How does a binder grip a surface that mixes opposite charges with small oily patches? This site, on a stress-response A/B barrel domain-containing protein from the Bacteroidota/Chlorobiota group, sets lysine, arginine and acidic residues beside leucines and alanines, across helices and a strand. All structures and binding outcomes here are computed rather than measured.

The target sequence is: MLKHIVMFKLKEDYQGKDKSSLAKEIKEALEKLPSLIPQIKHYEVGINQLDDPRAYDIVLVSAFENKDELEIYRNHSAHKKTLEFILERALDAKVVDYFI

The starting nanobody is: EVQLQASGGGLVQAGGSLRLSCAASGRTSSIFATAWFRQAPGKEREFVTAIIRIGGDTSYTDSVKGRFTISRDNAKNTVYLEMNSLKPEDTAVYYCATSTVEIGSGPDRESEYDYWGQGTQVTVSS

Residues are numbered sequentially along each chain, not by an antibody scheme. Initially, the binder's CDR1 loop meets target E84 and L87, CDR2 lies along L87 to K94, and CDR3 reaches R74, H79 and K80. Each step makes one or more swaps in the binder and is compared with the parent, the best design so far.

Introduced into CDR1, R27Y is a predicted setback for binding. Arginine forms a salt bridge with target E84, whereas tyrosine packs against it and offers a hydrogen bond. A neutral partner seems a poor substitute for the positive charge, and R27 stays.

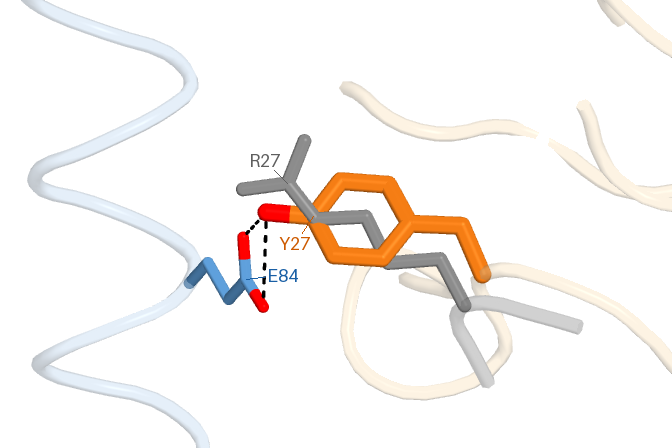
R27Y beside target E84, with the old side chain gray, the new one orange and target residues blue. Throughout, dashed lines are the polar contacts of just the one model drawn; the discussion ignores those that don't recur across predictions.

With I103P and S105G in CDR3, predicted affinity falls sharply, and no reliable bound pose emerges. I103 only grazes target R74 and S105 has no steady partner, so lost contacts explain little. Proline restricts a backbone and glycine loosens it, so either could disturb the loop. Neither is kept.

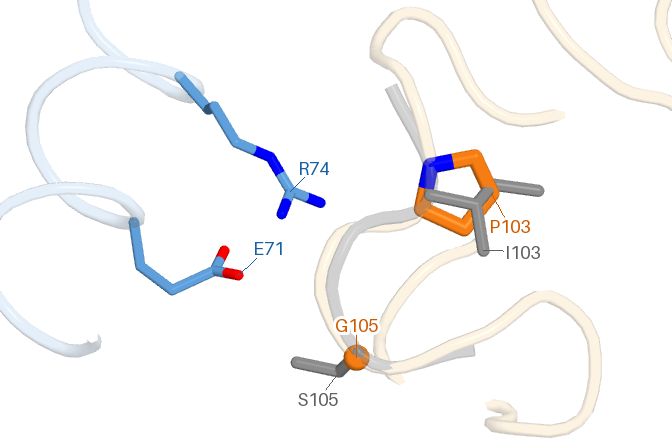
I103P and S105G, laid onto the parent's pose near target E71 and R74.

Against the target, the I54L and V101T variant is predicted to perform better than the parent. In CDR2, leucine keeps isoleucine's packing on target L87, A90 and D92 but trades A93 for L91. In CDR3, threonine retains valine's contact with K80, and its hydroxyl allows a hydrogen bond to the R74 backbone. Binder S29 also gains packing on E88. Either swap could be responsible, and both enter the new parent.

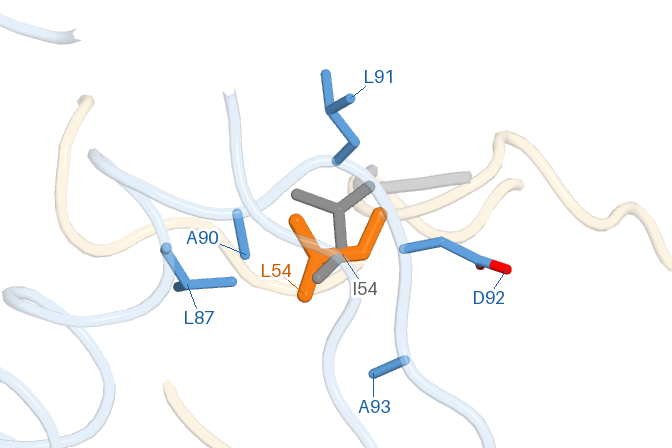
I54L among target L87, A90, L91, D92 and A93.

Together, R53Y and G104I are a large setback for modelled binding, leaving the pose uncertain. In the parent, R53 of CDR2 rests on target L87, while G104 of CDR3 just brushes E71 and R74. A ring or a branched side chain may fit these spaces poorly, and the pair is dropped.

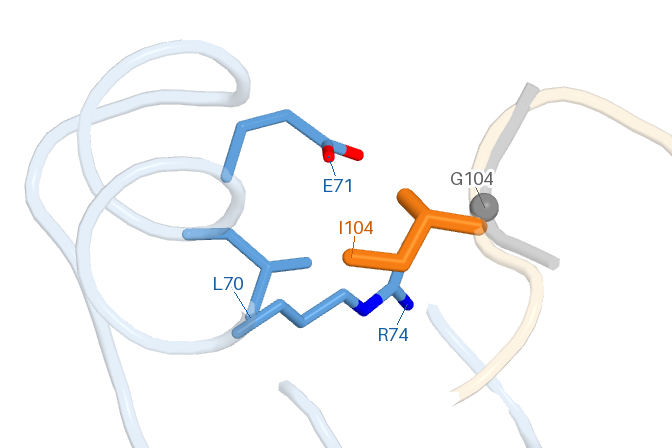
G104I, laid onto the parent's pose near target L70, E71 and R74.

With E102D in CDR3, predicted affinity stays about where it was. Glutamate packs on target R74; the shorter aspartate does too, adding a salt bridge and a backbone hydrogen bond. These extra contacts bring no clear gain, so the parent stands.

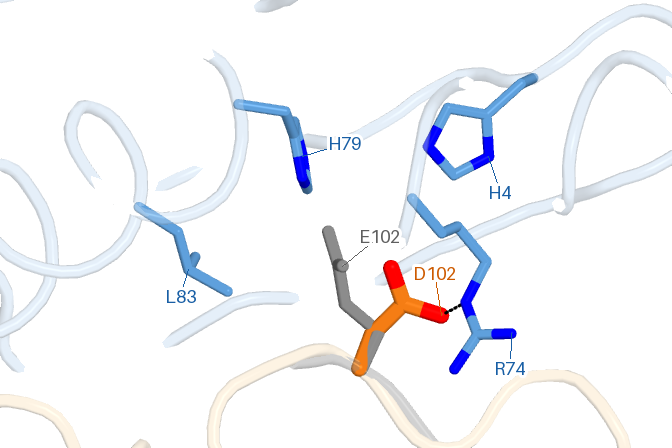
E102D near target H4, R74, H79 and L83.

The variant carrying L54I and D57R in CDR2 is predicted to bind worse than the parent. Isoleucine again touches target A93 instead of L91. D57 bridges to target K94 while sitting near the like-charged D92; arginine reverses this, pairing with D92 and hydrogen bonding to the A93 backbone but facing K94. One repulsion thus replaces another, and binder F32 also loses L83. The swaps cannot be judged separately, and both are discarded.

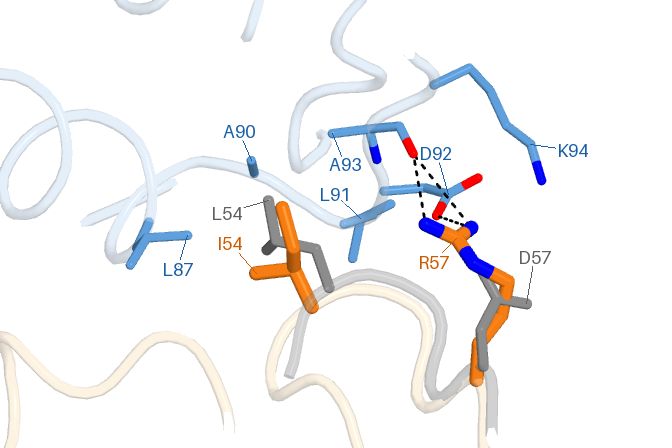
L54I and D57R along target L87 and A90 to K94.

G55D with G104D is a major predicted setback, with no dependable pose. G55 in CDR2 makes a backbone-to-backbone hydrogen bond with target L91, and G104 lies close to E71 and R74. Each aspartate adds bulk and charge where there was no side chain, possibly crowding the interface. Both glycines stay.

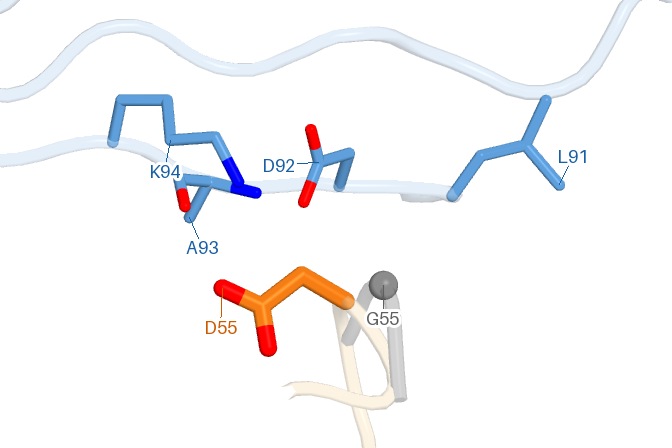
G55D, laid onto the parent's pose beside target L91 to K94.

With R53K and E102D, computed affinity is essentially unchanged. Lysine gives up arginine's packing on target L87, while D102 again adds its salt bridge and backbone hydrogen bond to R74. Binder E112 also pairs with R74. Since E102D alone is neutral, R53's packing appears dispensable here. The parent is retained.

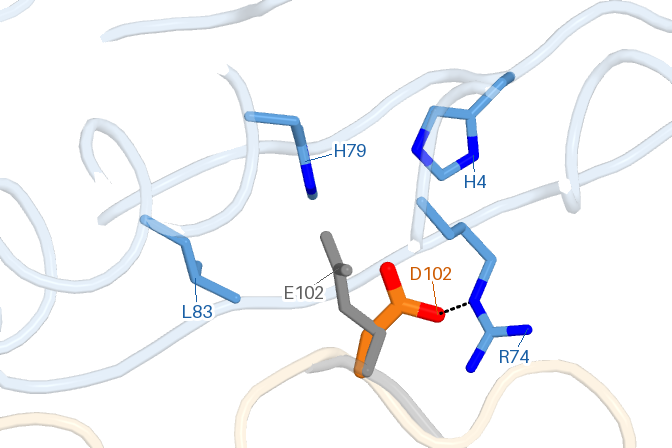
E102D, from the variant with R53K, near target R74, H79 and L83.

The G55D and S105V variant performs far worse than the parent in the prediction and has no trustworthy pose. S105 has no stable contact to lose, whereas G55 holds the backbone link to target L91. The recurrence of G55D casts suspicion on it, although valine may contribute. Neither is adopted.

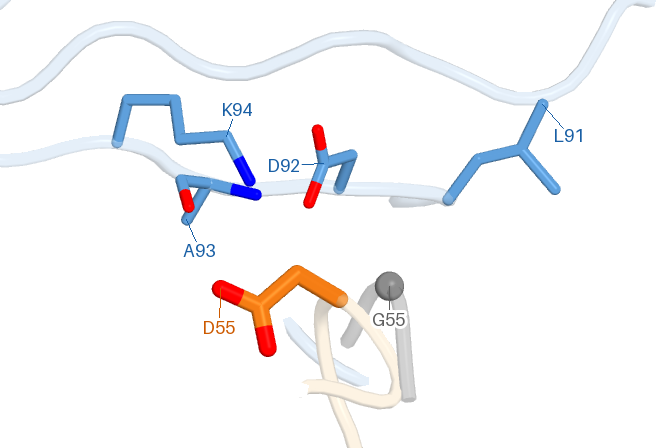
G55D, from the variant with S105V, laid onto the parent's pose at target L91 to K94.

Introduced together, L54P and E102L badly set back predicted binding, and the pose becomes unclear. Proline replaces the leucine nestled against target L87, A90, L91 and D92, and may distort the backbone next to G55. Leucine at 102 removes the acid beside R74. Either could be costly, so the parent stands.

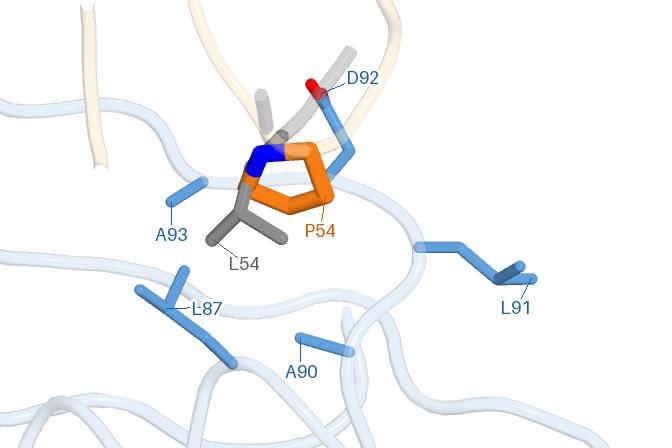
L54P, laid onto the parent's pose against target L87 and A90 to A93.

With G55R, expected affinity drops steeply and no convincing pose remains. This time the glycine that bonds to target L91 is changed alone. Together with the aspartate variants, this suggests that space or backbone geometry matters more here than charge. G55 is kept.

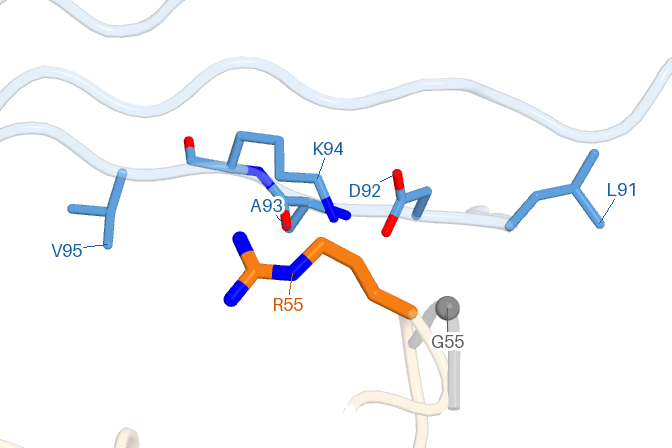
G55R, laid onto the parent's pose beside target L91 to V95.

The CDR1 variant with S29L and I31V is predicted to fare far worse than the parent, and cannot be placed reliably. S29 hydrogen bonds to target E84 and packs on E84 and E88, while I31 scarcely reaches L87. An oily leucine plausibly suits those acids poorly, though valine's share is unknown. Both swaps are dropped.

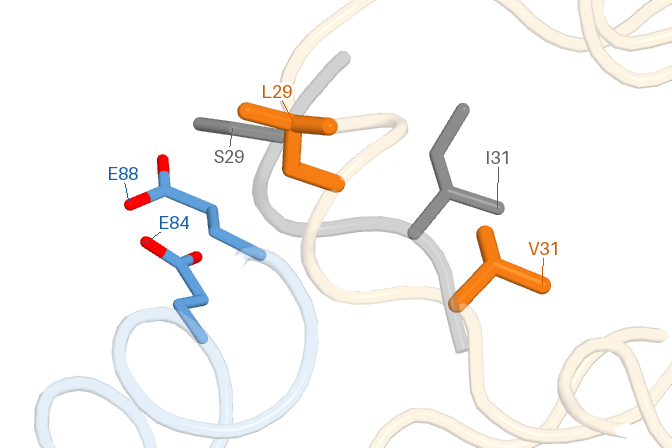
S29L and I31V near target E84 and E88.

Introduced into CDR3, E112K is a predicted improvement for binding. Glutamate has no steady partner in the parent, but lysine forms a salt bridge with target E71, so the charge reversal probably recruits an unused acid. Nearby, binder E102 gains a salt bridge with R74, and T101 exchanges its hydrogen bond to the R74 backbone for packing on N75. This variant becomes the parent.

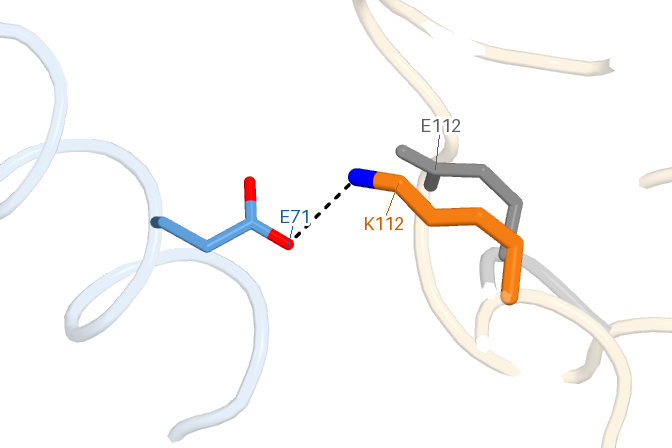
E112K beside target E71.

With G104Y, modelled affinity falls a long way. Glycine only skims target R74, whereas tyrosine packs on V95. Meanwhile, binder L54 loses L91 and T101 loses N75, suggesting that the ring fits at the expense of other contacts. As with isoleucine and aspartate earlier, a variant with a side chain here is set aside.

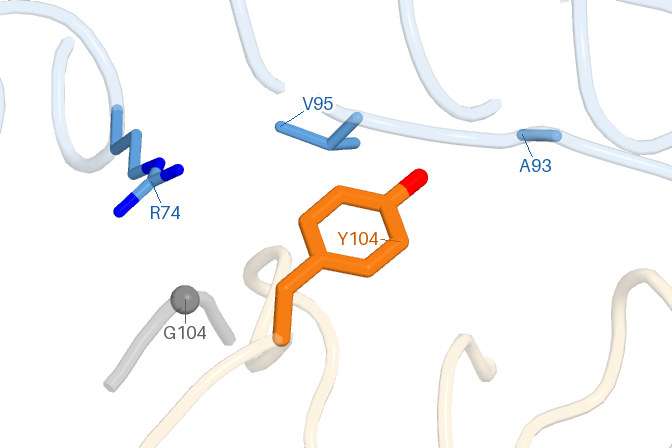
G104Y near target R74, A93 and V95.

The E102D and S105D variant is predicted to outperform the parent. D102 keeps the packing and salt bridge with target R74 but loses H79. S105 barely reaches K67 and R74, whereas D105 forms a salt bridge with K67. Binder T101 also shifts from N75 to K80. The earlier neutrality of E102D points toward D105 as the source of the gain, but neither is tested alone in this parent. Both are carried forward.

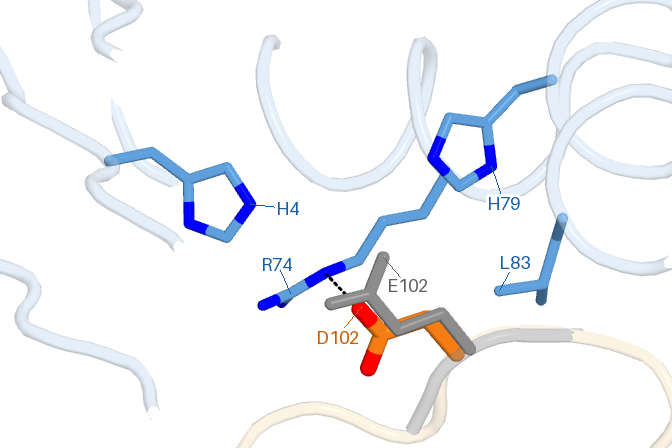
E102D, from the variant with S105D, near target R74, H79 and L83.

G55S with D57E is a severe setback for predicted binding. Glutamate preserves the salt bridge to target K94 without aspartate's close approach to D92. Serine, however, loses the backbone bond to L91 and merely brushes D92, while binder R53 loses L87 and L54 loses A93. Even a small side chain at 55 may unseat CDR2, though E57 could contribute. The parent stands.

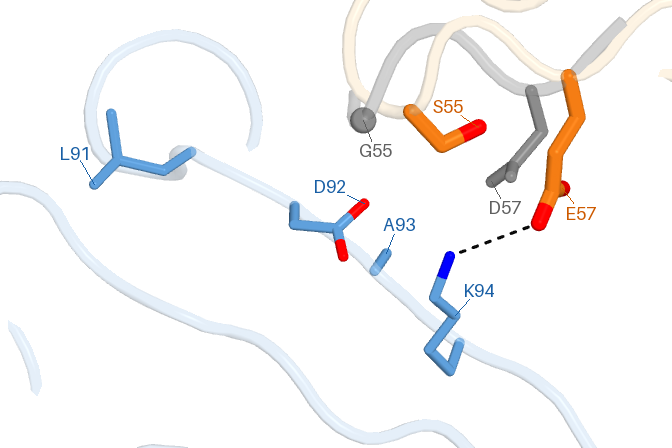
G55S and D57E along target L91 to K94.

The best design overall carries I54L, V101T, E102D, S105D and E112K. It is predicted to bind far better than the start, with a confidently modelled interface.

Its sequence is: EVQLQASGGGLVQAGGSLRLSCAASGRTSSIFATAWFRQAPGKEREFVTAIIRLGGDTSYTDSVKGRFTISRDNAKNTVYLEMNSLKPEDTAVYYCATSTTDIGDGPDRESKYDYWGQGTQVTVSS

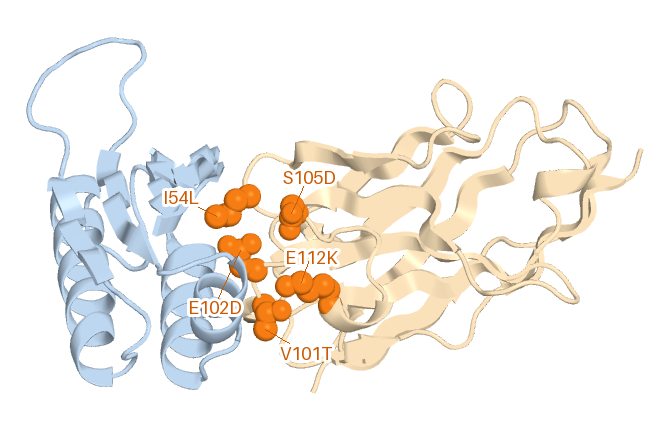
The whole final complex, with the target pale blue, the binder pale orange and side chains that differ from the start as orange spheres.

For this target, the predictions favor a hydrophobic contact flanked by matched charges. Binder L54 covers the patch around target L87, A90 and L91, with F32 on L83 and L87, while G55 allows backbone pairing with L91. Target E84 is served by a positive residue at binder position 27 and a small polar one at 29. In CDR3, the favored arrangement has threonine at 101 against K80, either acid at 102 facing R74, aspartate at 105 facing K67 and lysine at 112 facing E71. D57 pairs with K94 despite the neighboring D92.

Above all, the predictions argue against adding side chains at binder glycines 55 and 104. They also discourage removing the charge at 27 and, less certainly because these swaps come in pairs, proline at 54 or 103 and leucine at 29 or 102.